Our target was a DUF4783 domain-containing protein from Emticicia, of which this sequence may be just one domain: MKYLMSAIVFIFLTSATRPNDDDSKRSREDNELADRIRMSFRGGNPRMLASCLNQHVELVIDSEKIDFQKISAQQAEQIFKSFFQKNPPLAFQYVYQGASNADLRYSVGTYRSRNKDFLVYILVRRADANKYVIDTIQFREG

The site lay mostly across its strands, where tyrosines and aliphatic side chains sat among charged and polar ones.

We began with a helical minibinder of 88 residues: SKLKKMLKKLAKKYKKFKKDPDPDLEDVAKLLFKLHDLKHKVRKKLKKNDDDELEEIYKQVKKLIFPTFDLLYKVEEKAKKDDDDDDD

Co-folded model of the target and the binder:
Amino acid sequence: MKYLMSAIVFIFLTSATRPNDDDSKRSREDNELADRIRMSFRGGNPRMLASCLNQHVELVIDSEKIDFQKISAQQAEQIFKSFFQKNPPLAFQYVYQGASNADLRYSVGTYRSRNKDFLVYILVRRADANKYVIDTIQFREG
Amino acid sequence: SKLKKMLKKLAKKYKKFKKDPDPDLEDVAKLLFKLHDLKHKVRKKLKKNDDDELEEIYKQVKKLIFPTFDLLYKVEEKAKKDDDDDDD
Repeated sequence: MKYLMSAIVFIFLTSATRPNDDDSKRSREDNELADRIRMSFRGGNPRMLASCLNQHVELVIDSEKIDFQKISAQQAEQIFKSFFQKNPPLAFQYVYQGASNADLRYSVGTYRSRNKDFLVYILVRRADANKYVIDTIQFREG
Repeated sequence: SKLKKMLKKLAKKYKKFKKDPDPDLEDVAKLLFKLHDLKHKVRKKLKKNDDDELEEIYKQVKKLIFPTFDLLYKVEEKAKKDDDDDDD
């Protein structure tokens, strides 16, 4: 009788598995990028945040009416510098992190500053086997 | 087309979440991700072949992204407010 129960549990477990849920399989490189992003926000460090970007990135800051489909990491750094000067950091926390497939990750975080709070959406793309970069970063003012 | 069908599915899901008084944060975040993914796929095709249908799909996907992000903010803000009330 134990074999029948084990076989039923095995079949149920294999049929319930979804291949696109990467939360249980985050790589060291993905976690290192997530930590670097968090430290960039907590320190208000525009150069460190820009170092996480793809060579070109989509940057949206709705409160500043910024909506660039393709901007260089160097140009984005100057925008981050102004952003952190206006909104000095108090805290940053991830509220959700997910994956759709092997190449794409997304995160939602909250950035608290002395003046305003922001919801931050971050789309991360696998650039190569060992490197993940920010492809899209979007800020929504609270 | 496959991309137009995907756009319609995502737009329908947005309307459903917009009407929902308490949509799940994970579900709204997944919708926002799928909109960005669709936008990326359409942009890649537009770089290869300038096509009026693809340009319209690109435009419509972009129109959904901001409202979906706004909805995500509202869902997160409600969750934060409920947690603060429990502390009191």

Every structure and outcome here was a model's prediction of the interface, and none was measured at the bench. All mutations were in the binder, and each variant was compared with the parent, the best design up to that point.

The first variant carried E26L, L32V and I65T. Binder E26 had hydrogen-bonded to target Y96, binder L32 had rested on target Y121, and binder I65 had grazed target Q138. The variant was predicted to weaken binding greatly and was dropped. It could not be placed reliably, so the cause was uncertain, though leucine could not have kept that hydrogen bond.

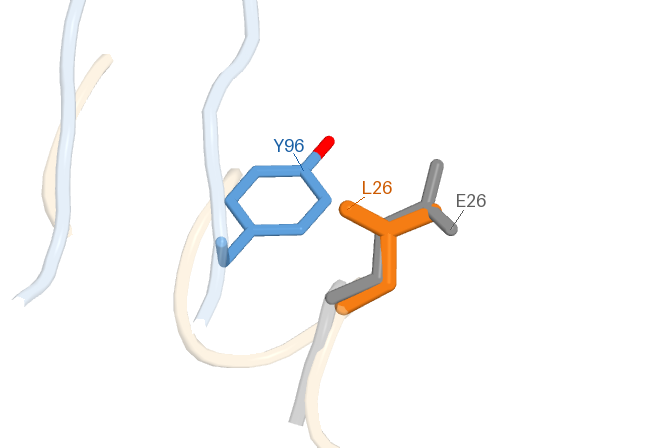
E26L near target Y96, with the variant laid onto the parent's pose, the old side chain gray, the new one orange and target residues blue. The close-ups each come from a single predicted structure, whose polar contacts are dashed; only those that persist from model to model count as bonds in the text.

Next came K30Q, L32K and R43Q. In the parent, K30 brushed target Y106, L32 lay against target Y121, and R43 hydrogen-bonded to the backbone of target Q69. Predicted binding was much weaker, with no trustworthy pose, and the parent stayed. Putting a charge in the greasy spot at binder position 32 may have contributed.

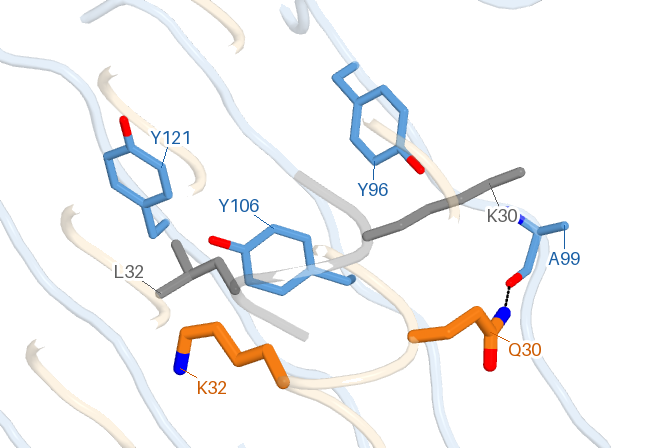
L32K and K30Q with target Y96, Y106 and Y121.

F33Y, H36Q and F69D then replaced aromatic residues. Binder F33 had covered target S100, L104, Y106 and L123, and binder H36 had met target Y121. Binder F69 had nestled among target L119, Y121 and Q138 to R140. This set was predicted to weaken binding severely and was discarded. No dependable pose emerged, but a small, charged aspartate seemed a poor substitute for so well-surrounded a ring.

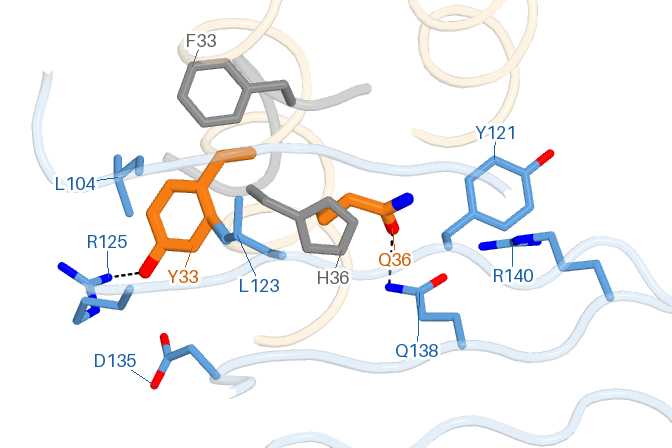
F33Y and H36Q with target L104, Y121, L123 and R125.

L32M and K62R changed the binder's leucine on target Y121 and a lysine that only skimmed target D67 and Q69. The pair was predicted to strengthen binding and became the parent. Methionine kept the tyrosine contact, while arginine formed a salt bridge with target D67 and leaned on target Q69. Arginine's reach probably helped, although methionine's flexible, nonpolar chain may have too.

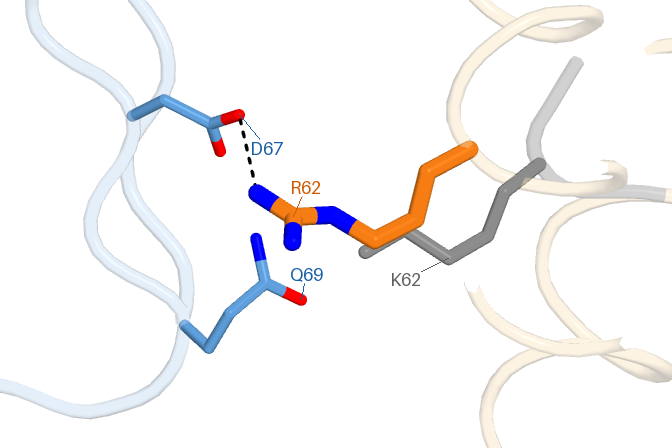
K62R with target D67 and Q69.

Y58Q and L72E altered the binder's third helix, where Y58 had hydrogen-bonded to target Q69 and L72 had sat against target V108 and L119. The model predicted far weaker binding and gave no reliable pose, so neither was kept. A carboxylate would be costly to bury against valine and leucine, though losing the tyrosine could also have mattered.

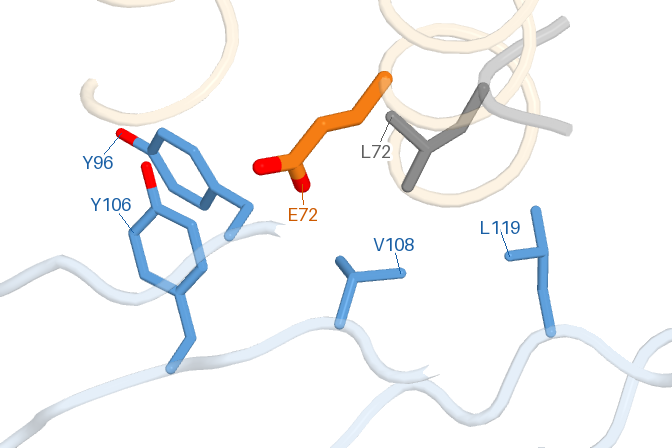
L72E with target Y106, V108 and L119.

Then came F33A, H40K and P67E. Binder F33 had spread over target S100, L104, Y106 and L123, with a backbone hydrogen bond to target Y121. Binder H40 had only glanced off target E58, L123 and T136, and binder P67 had no lasting partner. Together they were predicted to strengthen binding greatly, and all were carried forward.

Alanine kept the hydrogen bond and the contact with target Y106, which binder A29 and K30 now also reached. Binder A29 traded its contact with target Y96 for a backbone hydrogen bond to target Y121. The new K40 formed a salt bridge with target D135, despite lying beside positive target R125. Perhaps the smaller side chain let the second helix settle differently, while removing proline steadied the third, but the contributions could not be separated.

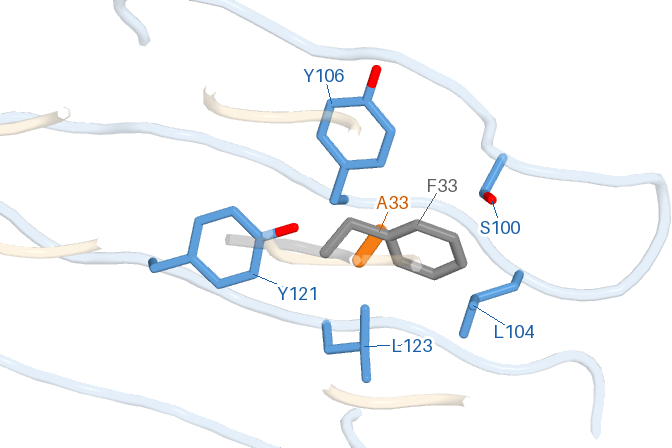
F33A with target S100, L104, Y106, Y121 and L123.

The next variant combined L25V, E26K and D84A. Binder L25 had touched target V95 and Y96, binder E26 had touched target Y96, and binder D84 had lain clear of the target. It was predicted to weaken binding and was set aside. Lysine still met the tyrosine and alanine stayed clear, but valine lost the leucine's contacts, suggesting it was too short.

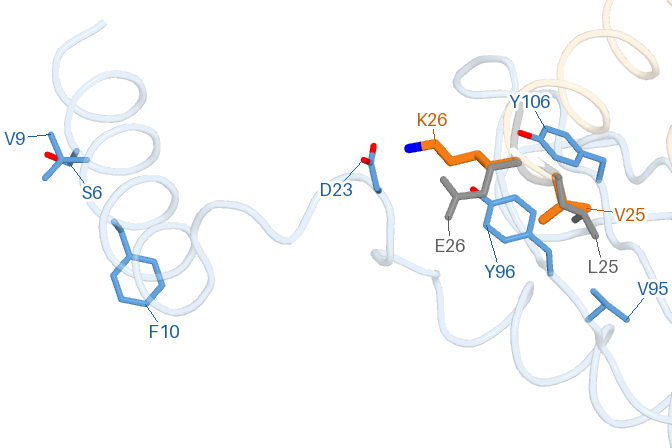
E26K and L25V with target V95, Y96 and Y106.

E26K, at the contact with target Y96, was also paired with M6T, which had no steady partner on the target. Predicted binding was about unchanged, and the parent remained. Lysine again lay against the ring, which made L25V the likelier cause of the previous loss.

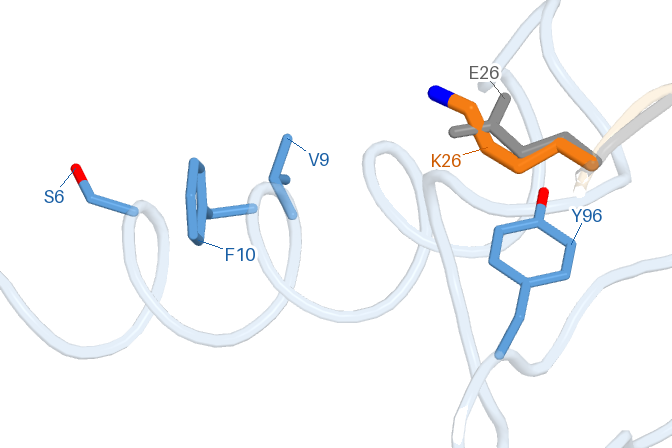
E26K with target F10 and Y96.

E26K then appeared with H36L and I65Q. Binder E26 still lay on target Y96, binder H36 touched target L123 and T136 and hydrogen-bonded to target Q138, and binder I65 grazed that same glutamine. This combination was predicted to strengthen binding, giving a new parent. Lysine kept its contact, leucine rested on target Y121, L123 and T136, and the new glutamine hydrogen-bonded to target E58 and Q138. Since E26K had looked neutral, the gain probably came from nonpolar packing at 36, polar pairing at 65, or both.

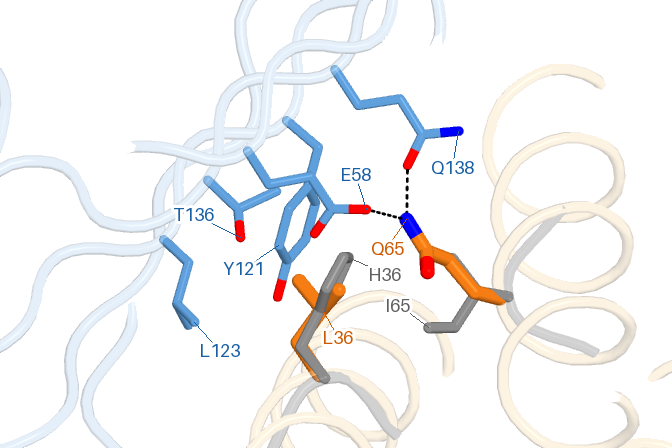
H36L and I65Q with target E58, Y121, L123, T136 and Q138.

A29S and Y58M followed. Binder A29 had sat against target Y106, with a backbone hydrogen bond to target Y121, and binder Y58 had both leaned on and hydrogen-bonded to target Q69. They were predicted to weaken binding sharply and were dropped. The binder took a different pose, with serine against target S100 and Y106 and methionine hardly reaching target Q69. Both hydrogen bonds were gone, so either mutation might have unseated it.

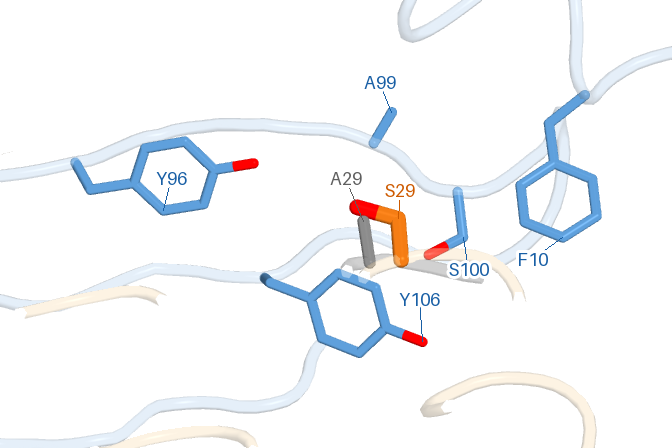
A29S with target Y96, S100 and Y106, with the parent laid onto the variant's pose.

K26E and R62K restored starting residues, alongside E76V. Binder K26 had touched target Y96, binder R62 had engaged target D67 and Q69, and binder E76 had rested on target V95 and L119. The prediction showed little change in binding, so the parent stood. Glutamate regained its hydrogen bond to the tyrosine, lysine kept the salt bridge to target D67, and valine kept the contacts at 76. Either positive residue apparently served at 62 in this setting.

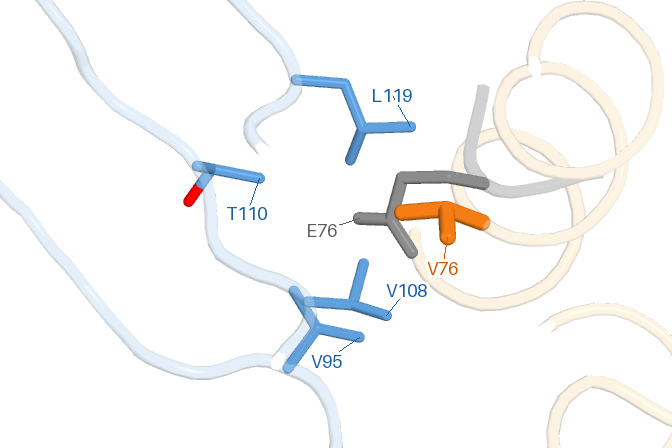
E76V with target V95, V108, T110 and L119.

K44A and E76Y changed a lysine with no lasting target contact and the glutamate on target V95 and L119. Binding was predicted to stay much the same, and neither was retained. Tyrosine additionally reached target T110, but the extra contact brought no evident benefit.

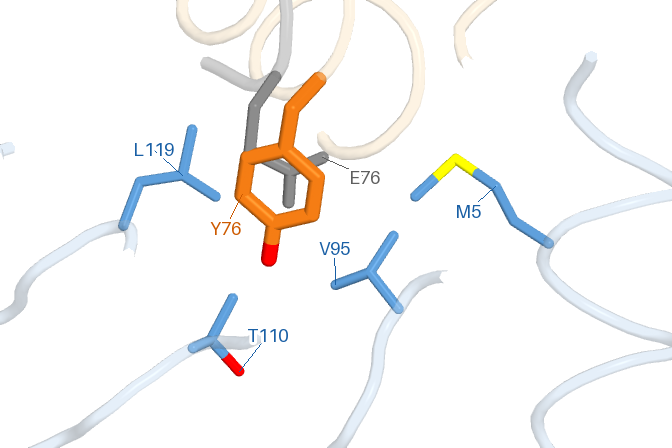
E76Y with target V95, T110 and L119.

D37M and K47E altered charges. Binder D37 had touched target L104 and formed a salt bridge with target R125, while binder K47 had sat near the equally positive target K70. Predicted binding hardly moved, leaving the parent in place. Methionine kept the leucine contact without the salt bridge, and glutamate only brushed target K70. A lost attraction and a relieved repulsion may have cancelled, or both may have been minor.

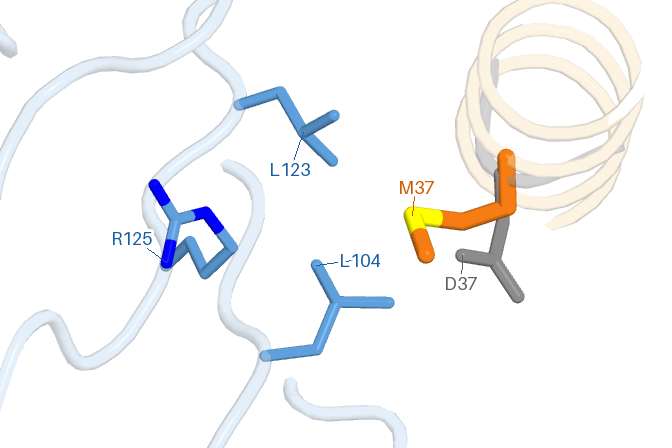
D37M with target L104, L123 and R125.

Next were K26Y, F69L and Y73F. Binder K26 had lain on target Y96, binder F69 against target L119 to Y121 and Q138 to R140, and binder Y73 against target L119, R140 and G142. The variant was predicted to weaken binding drastically and was abandoned. Without a credible pose, we could only suspect that leucine failed to fill the ring's place.

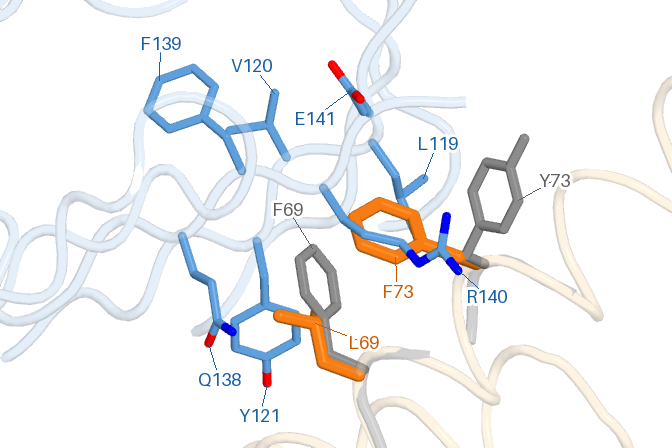
F69L and Y73F near target L119, Y121 and R140, with the variant laid onto the parent's pose.

Q65H, F69R and Y73F changed those same rings, along with the glutamine that bonded to target E58 and Q138. Weaker binding was predicted, and the parent stayed. Histidine kept only the bond to target Q138, while the new phenylalanine touched target L119, Y121 and R140. Arginine formed a salt bridge with target D62 and hydrogen bonds to target Q138 and F139, but sat close to positive target R140. These polar links plausibly did not repay the lost aromatic packing.

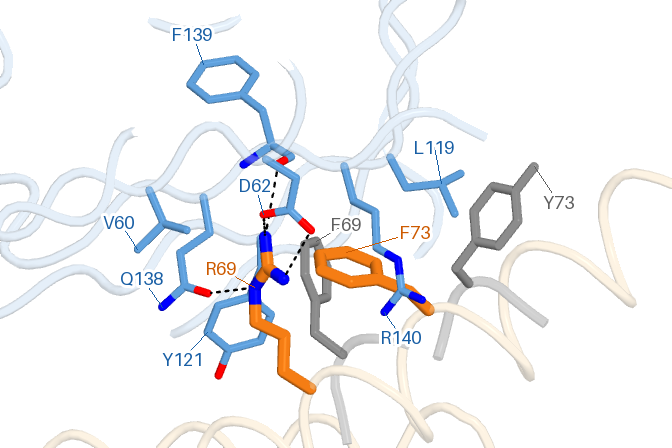
F69R and Y73F with target D62, L119, Y121, Q138 and R140.

Y58R and F69Y replaced the binder's tyrosine on target Q69 and its phenylalanine between target L119 and R140. This pair was predicted to weaken binding and was not kept. Arginine scarcely reached the glutamine, whereas the new tyrosine preserved most of the packing and added hydrogen bonds to the target's backbone. That pointed toward the loss at 58, although burying a hydroxyl at 69 might also have carried a cost.

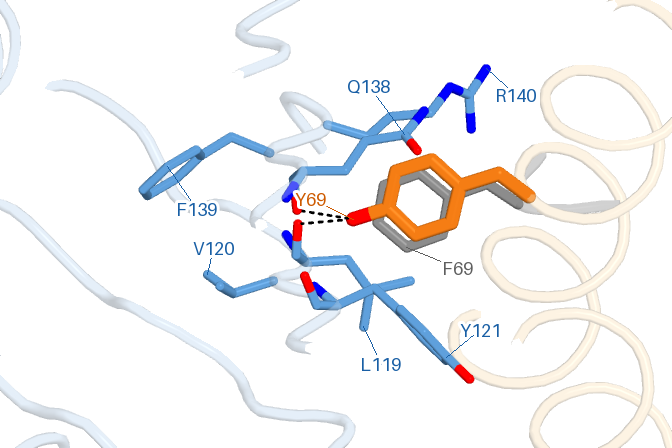
F69Y with target L119, Y121, Q138 and R140.

D22N, in a binder loop, and K78R, in the third helix, changed residues with no steady hold on the target. They were predicted to leave binding essentially as it was and were not adopted. Neither replacement found a partner, which probably explained the indifference.

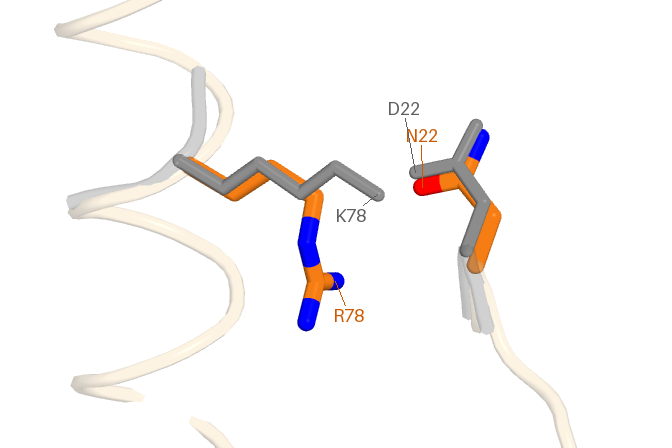
D22N and K78R, with no target residue close enough to be drawn.

K40S and E76M replaced the binder's lysine beside target R125 and D135 and its glutamate on target V95 and L119. Predicted binding was about level, so the parent held. Serine gave up the salt bridge and eased away from the arginine, perhaps a balanced trade, while methionine kept the glutamate's contacts.

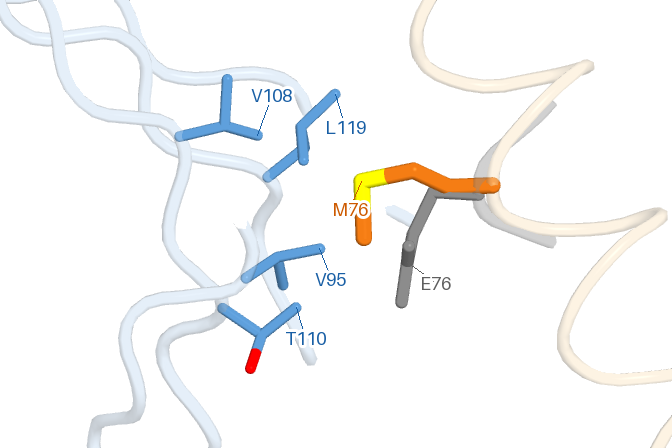
E76M with target V95, V108, T110 and L119.

The best design overall therefore carried E26K, L32M, F33A, H36L, H40K, K62R, I65Q and P67E. It had a confidently modelled interface and was predicted to bind far more strongly than the start: SKLKKMLKKLAKKYKKFKKDPDPDLKDVAKLMAKLLDLKKKVRKKLKKNDDDELEEIYKQVRKLQFETFDLLYKVEEKAKKDDDDDDD

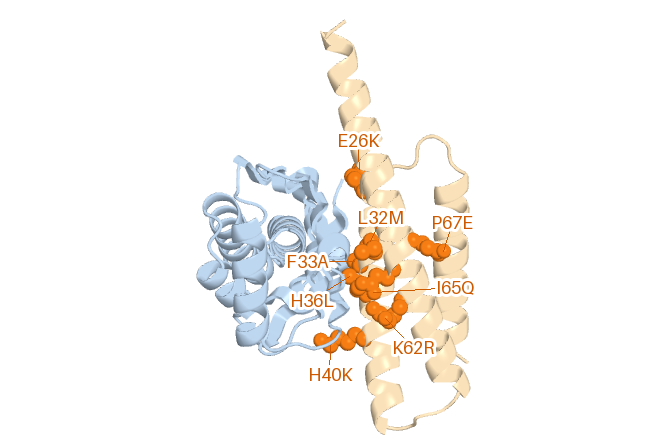
The final complex, with the target pale blue, the binder pale orange and side chains that differ from the start as orange spheres.

So what did this target want? With the caution that mutations always came in groups, the predictions favored nonpolar side chains over its strands. On the binder's second helix, that meant L25 reaching target V95 and Y96, small alanines at 29 and 33 beside target Y106, and M32 and L36 against target Y121. On the third, it meant F69 between target L119 and R140, Y73 beside it, and L72 on target V108 and L119.

Around that core, the predictions favored matched polar partners: binder Y58 for target Q69, binder Q65 for target E58 and Q138, and a positive residue at binder 62 for target D67. Binder position 76 tolerated varied side chains, and 26 accepted either charge. The changes to avoid were those seen in variants with weaker predicted binding: charges at binder 32, 69 or 72, a shorter side chain at 25, serine at 29, and any of the tested replacements for Y58 or F69.